Interviewer: The target is the ribonuclease P protein component from Corynebacterium diphtheriae: MLPSQHKLSNSEQFRATIRKGKRAGRSTVVLHFYAEATAGNLATAGGPRFGLVVSKAVGNAVTRHRVSRQLRHVVIAMKDQFPASSHVVVRALPPAATASSEELRADVQAALDKLNRKR

The starting nanobody, numbered sequentially, is: QVQLVESGGGSVQAGGSLRLSCAASGKTSSIHALGWFRQAPGKEREGVAALVRFNGKTYYADSVKGRFTVSLDNAKNTVYLQMNSLKPEDTALYYCAAYDLGYTGYDPDDDGAYWGQGTQVTVSA

Modelled complex:
């Protein structure tokens, strides 16, 4: 489970991040990144907030649970690379079903690097 | 707005081969990945194979590795699934799916893909 200070709280935060955010796709994931206006930074002093989208396109329930757990570990390990005010959604693609944790991390890292170049 | 049309399904005896095609039309330039899924009666839909456009990497379910090959013809916007050494267990409705980087929906049950209508594959013993 993501720590509550690093978790998107509701559906609207997910949708806003996906609709308003920048996005980059790699083999196993699509990364959505949205930085809120600076006026909200005090409320989010606990660091970036993450949401995961792991749908039935990734596989059965056992597979989806495993991929969700892997991605939770990846984003928490990388949290210091995201602004404290940012909202981040990681969408797993079907290849994530057979990816190692290291492959998932490499793809999330590469997607973030691509988004940083688009700034 | 992508439309996917599968074809190539049919009946074949165990040990035989079939080749499925999935033609994509519409706004196809932002399609990031394509995949094949299948659903047998009374079972959940399961992933079979996937291909990522930008690097050509392919991914397979363990149950089909070594027997199935996914490929893409970019000029025709068509993904193929070559199915060899077919078994009765491969009998299912086979669907094509395309993941679009422009997809902005969020619903826990929404898989973020465009889906075809499916093509039936029946493998008899």
């Amino acid at each position: 489970m993501l720590p509550s200070q690093h978790k998107l709280s509701n559906s609207e935060q997910f949708r806003a991040t996906i609709r308003k955010g920048k996005r980059a796709g790699r083999s196993t994931v699509v990364l959505h990144f949205y930085a809120e206006a600076t006026a909200g930074n005090l409320a989010t002093a606990g660091g970036p907030r993450f949401g995961l989208v792991v749908s039935k396109a990734v596989g059965n329930a056992v597979t989806r649970h495993r991929v969700s757990r892997q991605l939770r570990h990846v984003v928490i390990a990388m949290k210091d690379q995201f602004p404290a005010s940012s909202h981040v959604v990681v969408r797993a693609l079907p290849p994530a079903a057979t990816a190692s944790s290291e492959e998932l991390r490499a793809d999330v890292q590469a997607a973030l690097d691509k988004l940083n170049r688009k700034r | 707005q992508v439309q996917l049309v599968e074809s190539g399904g049919g009946s074949v005896q165990a040990g035989g081969s079939l080749r499925l095609s999935c033609a994509a039309s519409g706004k196809t330039s932002s399609i990031h990945a394509l995949g094949w899924f299948r659903q047998a009666p009374g079972k959940e839909r399961e992933g079979v194979a996937a291909l990522v456009r930008f690097n050509g990497k392919t991914y397979y379910a363990d149950s089909v590795k070594g027997r199935f090959t996914v490929s893409l013809d970019n000029a025709k916007n068509t993904v193929y699934l070559q199915m060899n050494s077919l078994k009765p267990e491969d009998t299912a409705l086979y669907y094509c799916a395309a993941y679009d980087l422009g997809y902005t929906g969020y619903d826990p049950d929404d898989d973020g893909a465009y889906w075809g209508q499916g093509t039936q594959v029946t493998v008899s013993a």

Designer: All structures and effects on binding here are a model's predictions, not measurements.

Interviewer: The first mutant puts isoleucine in place of the binder's Val52, aspartate in place of Tyr59 and phenylalanine in place of Gly102. Is predicted affinity enhanced?

Designer: No, greatly diminished, and the model cannot place the binder reliably. Val52 and Tyr59 originally touch target Ser27, Tyr59 also meets target Pro95, and Gly102's backbone hydrogen-bonds to target Arg23. Any edit could be responsible. The start remains the working design.

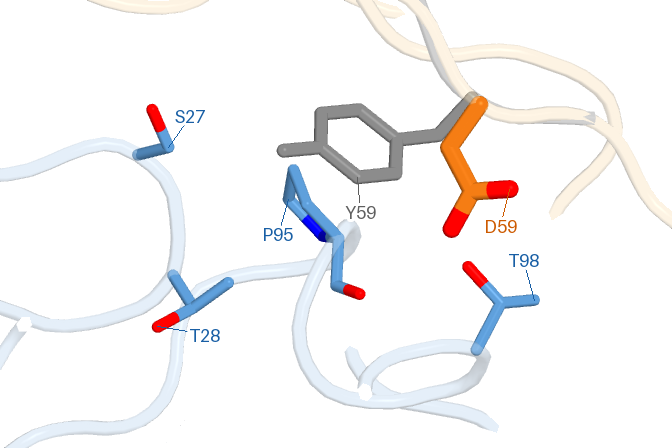
Aspartate in place of Tyr59 near target Ser27 and Pro95, with the old side chain gray, the new orange and target residues blue. The close-ups each come from a single predicted structure, whose polar contacts are dashed; the text follows the consensus of the predictions, so the two can differ.

Interviewer: True or false: with aspartate in place of Tyr103, the binder no longer binds as well.

Designer: True, it is predicted to bind far less well, with no dependable pose. Tyr103 lies against target Arg91. Aspartate complements that charge, but the ring's broad surface apparently matters more.

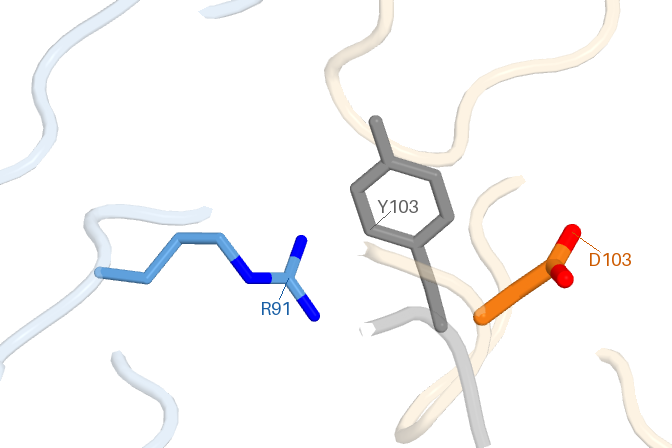
Aspartate in place of Tyr103, beside target Arg91.

Interviewer: Tell me whether glycine in place of Ala50, with arginine in place of Tyr99, affects binding.

Designer: It seems to: predicted binding weakens sharply, and the pose becomes uncertain. Ala50 touches target Pro95, and Tyr99 target Leu93. Removing a methyl group or bringing charge to this nonpolar patch could each hurt.

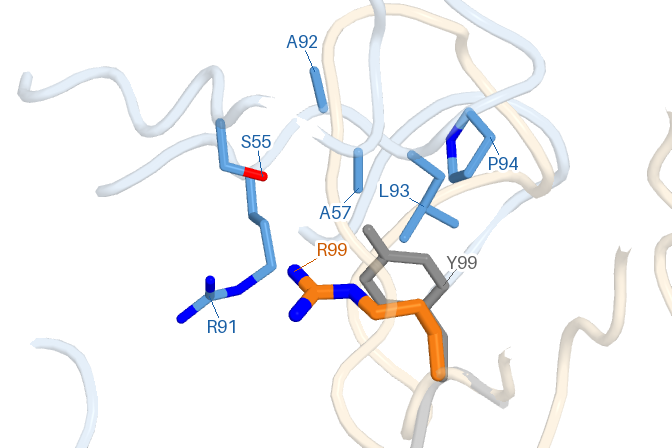
Arginine in place of Tyr99, near target Arg91, Leu93 and Pro94.

Interviewer: Judge tyrosine in place of Phe54, with isoleucine in place of both Tyr59 and Tyr99: does binding drop?

Designer: Yes, it drops in the model. Positions 54 and 99 keep their partners, target Arg26 and Leu93, but Ile59 holds only target Pro95, losing Ser27. Binder Ala50, Gly102 and Tyr103 also lose contacts, so the cause is hard to locate.

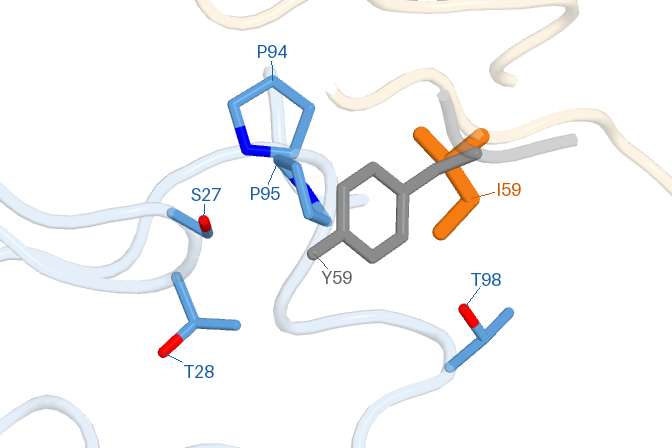
Isoleucine in place of Tyr59, near target Ser27 and Pro95.

Interviewer: Compared with the working design, has binding improved with leucine in place of Phe54 and methionine in place of Tyr59?

Designer: No, predicted binding has declined. Leu54 loses the ring's contact with target Arg26, while Met59 keeps target Pro95 and trades Ser27 for Thr28. Aromatic rings may suit this region better than aliphatic chains.

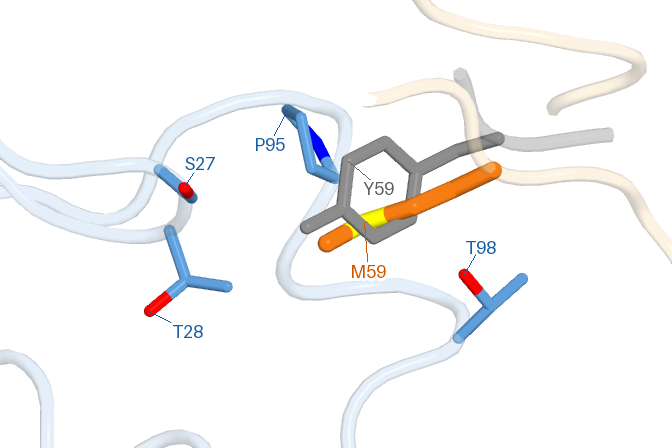
Methionine in place of Tyr59, near target Ser27, Thr28 and Pro95.

Interviewer: Does aspartate in place of Thr104 improve binding?

Designer: No, it's predicted to be roughly neutral. Threonine only grazes target Ile18 and Arg23, whereas aspartate rests against target Arg19 and makes a backbone hydrogen bond to it. That brings no clear gain, so the start stays.

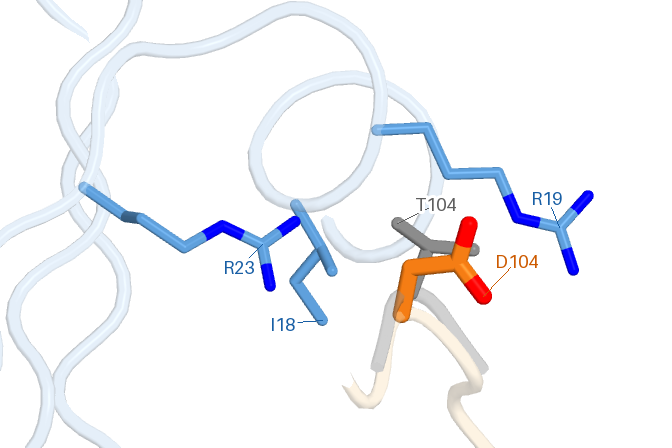
Aspartate in place of Thr104, near target Ile18, Arg19 and Arg23.

Interviewer: Is affinity enhanced with phenylalanine in place of Tyr99 and aspartate in place of both Thr104 and Gly105?

Designer: Yes, enhanced in the prediction, and this becomes the working design. Phe99 adds target Ala57 and Pro94 to its Leu93 contact. Asp104 forms a salt bridge with target Arg23, and Asp105 forms one with target Arg19, replacing glycine's backbone bond to target Arg91. Acids plausibly suit these arginines, though no single edit can claim the gain.

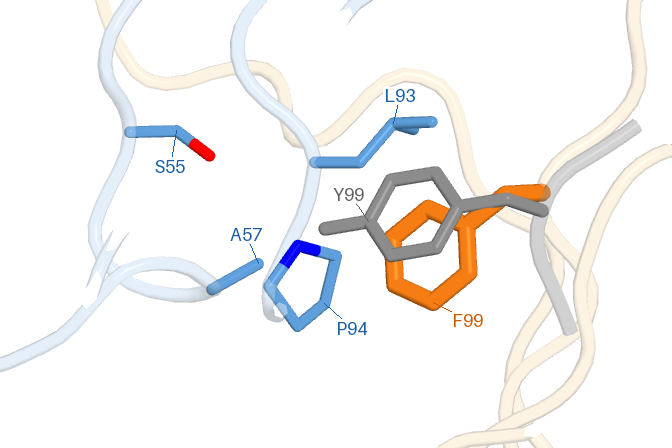
Phenylalanine in place of Tyr99, near target Ala57, Leu93 and Pro94.

Interviewer: True or false: with threonine back in place of Asp104, the binder no longer binds as well.

Designer: True, modelled binding is weaker. The salt bridge to target Arg23 and the backbone bond to target Arg19 both disappear. So Asp104, though neutral alone, helps alongside the other two edits, perhaps because it then pairs with that first arginine. We keep it.

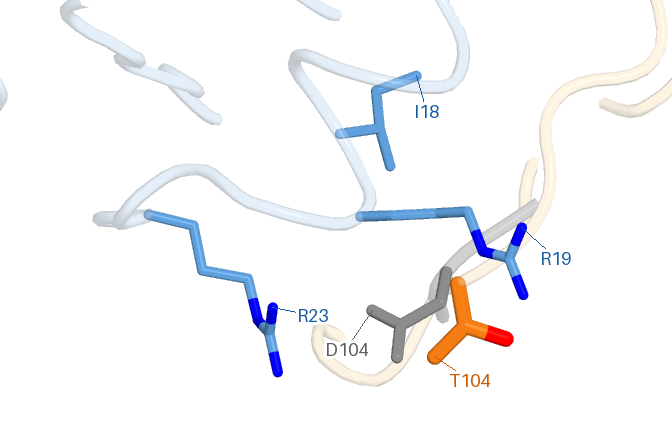
Threonine in place of Asp104, near target Ile18, Arg19 and Arg23.

Interviewer: Tell me whether binding changes with tyrosine in place of Leu101, arginine in place of Tyr106 and leucine in place of Asp111.

Designer: It seems to: predicted binding weakens drastically, leaving no trustworthy pose. In the working design, Leu101 touches target Val30, Asp111 hydrogen-bonds to target Ser55 and Ala57, and Tyr106 nestles among target Ser11, Phe14, Arg15, Ile18 and Val53. Arginine could be repelled there, but all three edits disturb contacts.

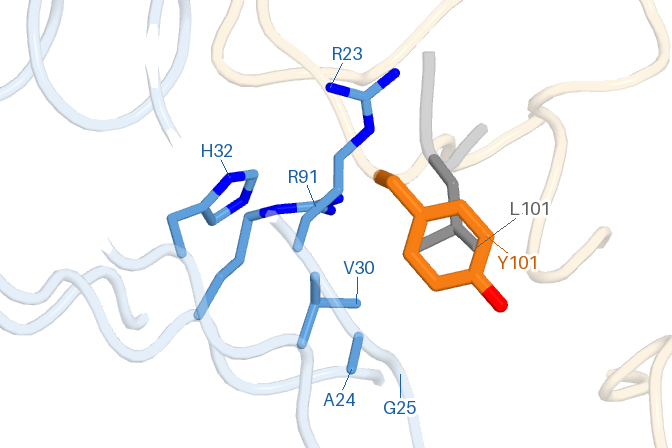
Tyrosine in place of Leu101, near target Arg23, Val30 and Arg91.

Interviewer: Judge valine in place of Leu34: does binding drop?

Designer: No, it climbs in the model, and Val34 is carried forward. Neither side chain, in the first binding loop, steadily touches the target. Binder Ala50 regains target Pro95 while Tyr106 loses a backbone bond to target Arg15. These contacts don't explain the gain, which may be indirect.

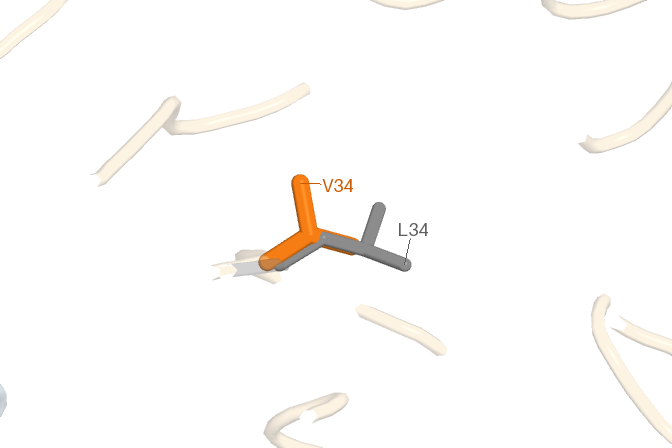
Valine in place of Leu34, with no target residue close enough to show.

Interviewer: Against the working design, has binding improved with glutamate in place of Pro108 and methionine in place of Ala113?

Designer: Yes, predicted binding has improved, and both edits stay. Neither old residue in this long third loop has a lasting target contact. Now Glu108 bonds backbone to backbone with target Lys56, and Met113 reaches target Pro94. Binder Phe99 shifts from target Ala57 and Pro94 toward Val30 and Arg91. A freer backbone, a longer nonpolar side chain or both may help.

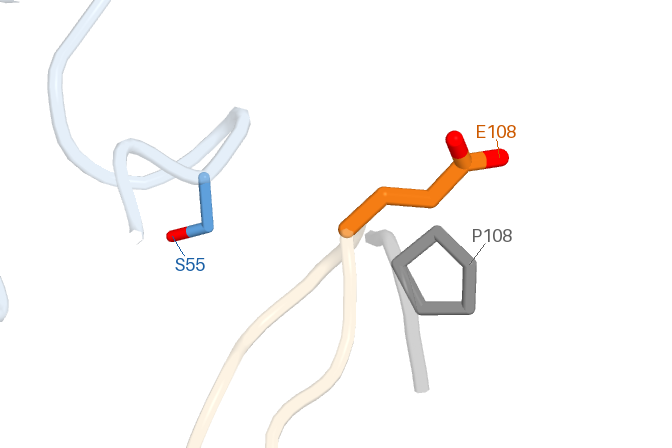
Glutamate in place of Pro108, near target Ser55.

Interviewer: Does threonine in place of Lys57, with tyrosine in place of Phe99, improve binding?

Designer: No, it makes predicted binding worse. Tyr99 keeps the ring's contacts and adds a hydrogen bond to target Arg91, but Thr57 loses lysine's salt bridge to target Glu103. That lost pairing is a plausible cause, although the hydroxyl could also cost something.

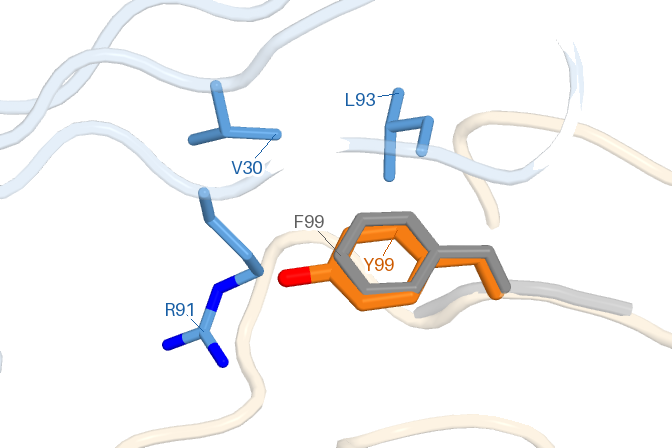
Tyrosine in place of Phe99, near target Val30, Arg91 and Leu93.

Interviewer: Is affinity enhanced with tyrosine in place of Phe54, aspartate in place of Tyr106 and leucine in place of Glu108?

Designer: No, predicted affinity is greatly diminished, and no clear pose emerges. Phe54's contact with target Arg26 and Glu108's bond to target Lys56 are at stake, but I suspect position 106 most. A small acid would poorly replace a ring against target Phe14, Ile18 and Val53.

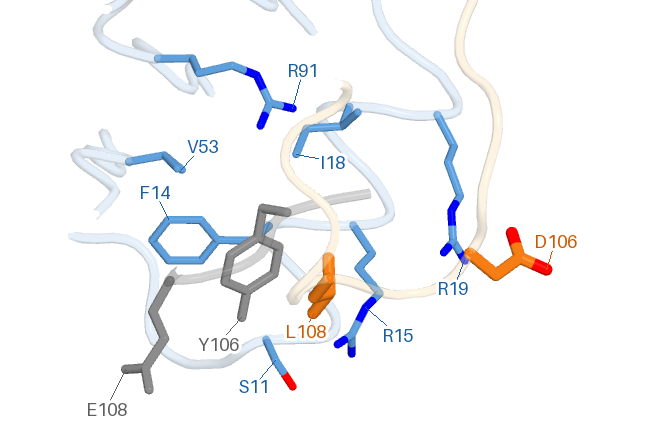
Aspartate in place of Tyr106 and leucine in place of Glu108, with target Phe14, Arg15, Ile18 and Val53.

Interviewer: True or false: with glutamine in place of His32 and glutamate in place of Leu101, the binder no longer binds as well.

Designer: True, expected binding is far weaker, and the placement is unreliable. His32 lies against target Gly25 and Arg26, hydrogen-bonding to the latter's backbone. Leu101 sits against target Arg23 and Val30, where the valine may disfavor a charge. The two effects can't be separated.

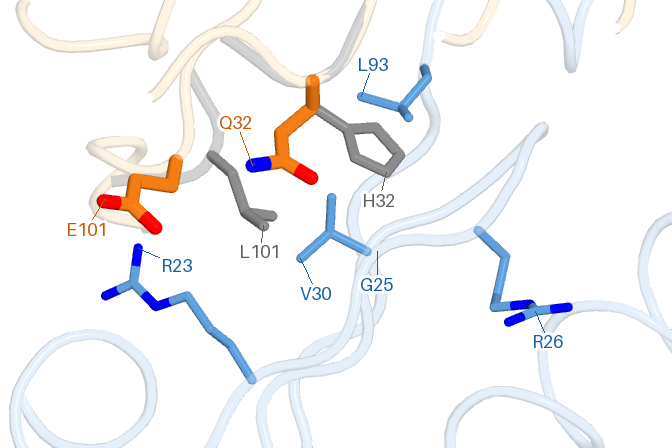
Glutamine in place of His32 and glutamate in place of Leu101, near target Arg23, Gly25, Arg26 and Val30.

Interviewer: Tell me whether phenylalanine in place of Leu101 affects binding.

Designer: It seems to: modelled binding weakens greatly. The ring keeps leucine's contacts and adds target Ala24, but binder Asp109 loses its backbone bonds to target Lys56 and Ala57, and His32 stops leaning on target Arg26. The extra bulk may shift the whole fit.

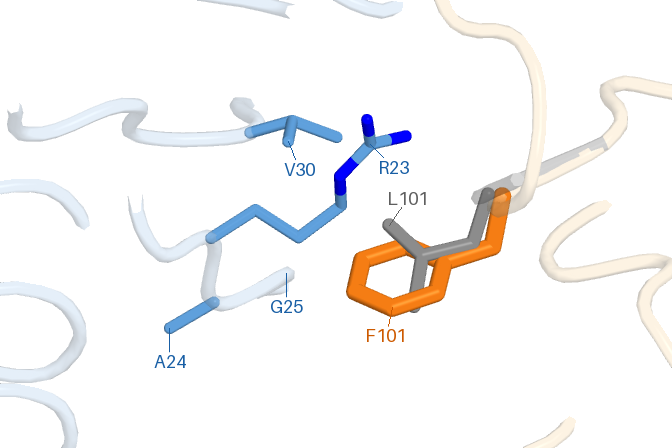
Phenylalanine in place of Leu101, near target Arg23, Ala24 and Val30.

Interviewer: Judge tyrosine in place of Val52: does binding drop?

Designer: Yes, it drops steeply in the prediction, with no convincing pose. Val52, in the second binding loop, rests against target Ser27, and there is probably too little room for a ring.

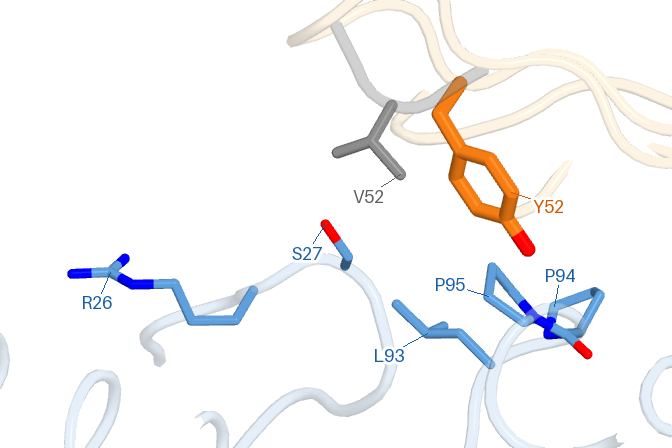
Tyrosine in place of Val52, near target Arg26, Ser27 and Pro95.

Interviewer: Against the working design, has binding improved with isoleucine in place of Leu101, aspartate in place of Glu108 and threonine in place of Asp109?

Designer: No, predicted binding has declined sharply. Ile101 keeps leucine's contacts, but positions 108 and 109 lose their backbone bonds to target Lys56, along with Asp109's salt bridge to it and bond to target Ala57. Binder Tyr103 and Asp104 lose contacts too, suggesting that the loop is unsettled more widely.

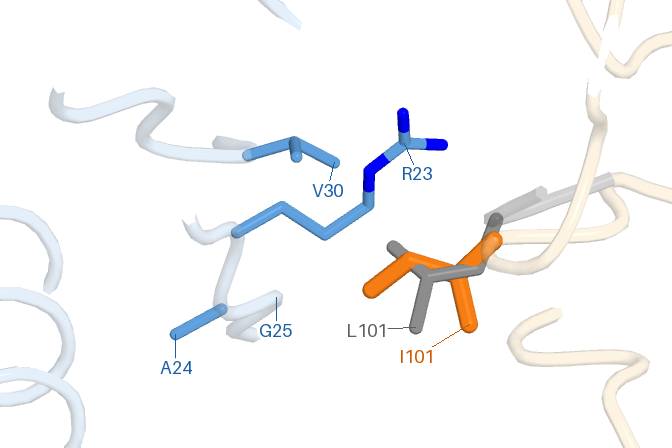
Isoleucine in place of Leu101, near target Arg23 and Val30.

Interviewer: Which design is best overall?

Designer: The one carrying Val34, Phe99, Asp104, Asp105, Glu108 and Met113. It has a confidently modelled interface and is predicted to bind far better than the start.

Its sequence is: QVQLVESGGGSVQAGGSLRLSCAASGKTSSIHAVGWFRQAPGKEREGVAALVRFNGKTYYADSVKGRFTVSLDNAKNTVYLQMNSLKPEDTALYYCAAFDLGYDDYDEDDDGMYWGQGTQVTVSA

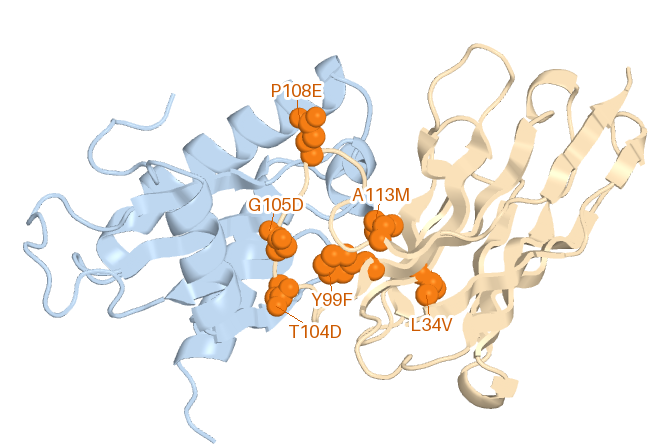
The final complex, target pale blue and binder pale orange, with side chains that differ from the start as orange spheres.

Interviewer: What does this target want from a binder?

Designer: The predictions favor a third loop that combines acids with well-fitted nonpolar side chains. Binder Asp104 and Asp105 face target Arg15 and Arg19, Asp109 pairs with target Lys56, and Asp111 with target Arg91. Binder Tyr103 covers that last arginine, Tyr106 lies among target Phe14, Ile18 and Val53, Phe99 and Leu101 meet target Val30, and Met113 meets target Pro94.

Elsewhere, they favor keeping the binder's His32, compact Val52, and aromatic Phe54 and Tyr59 along target Gly25 to Ser27, with binder Lys57 opposite target Glu103 and valine at 34.

Avoid bulky rings at binder positions 52 and 101, and aspartate at 103. Charges at 99, 101 and 106 also look unfavorable, though those appear only alongside other edits. Even on this arginine-rich surface, acids seem to help only where they don't displace close packing.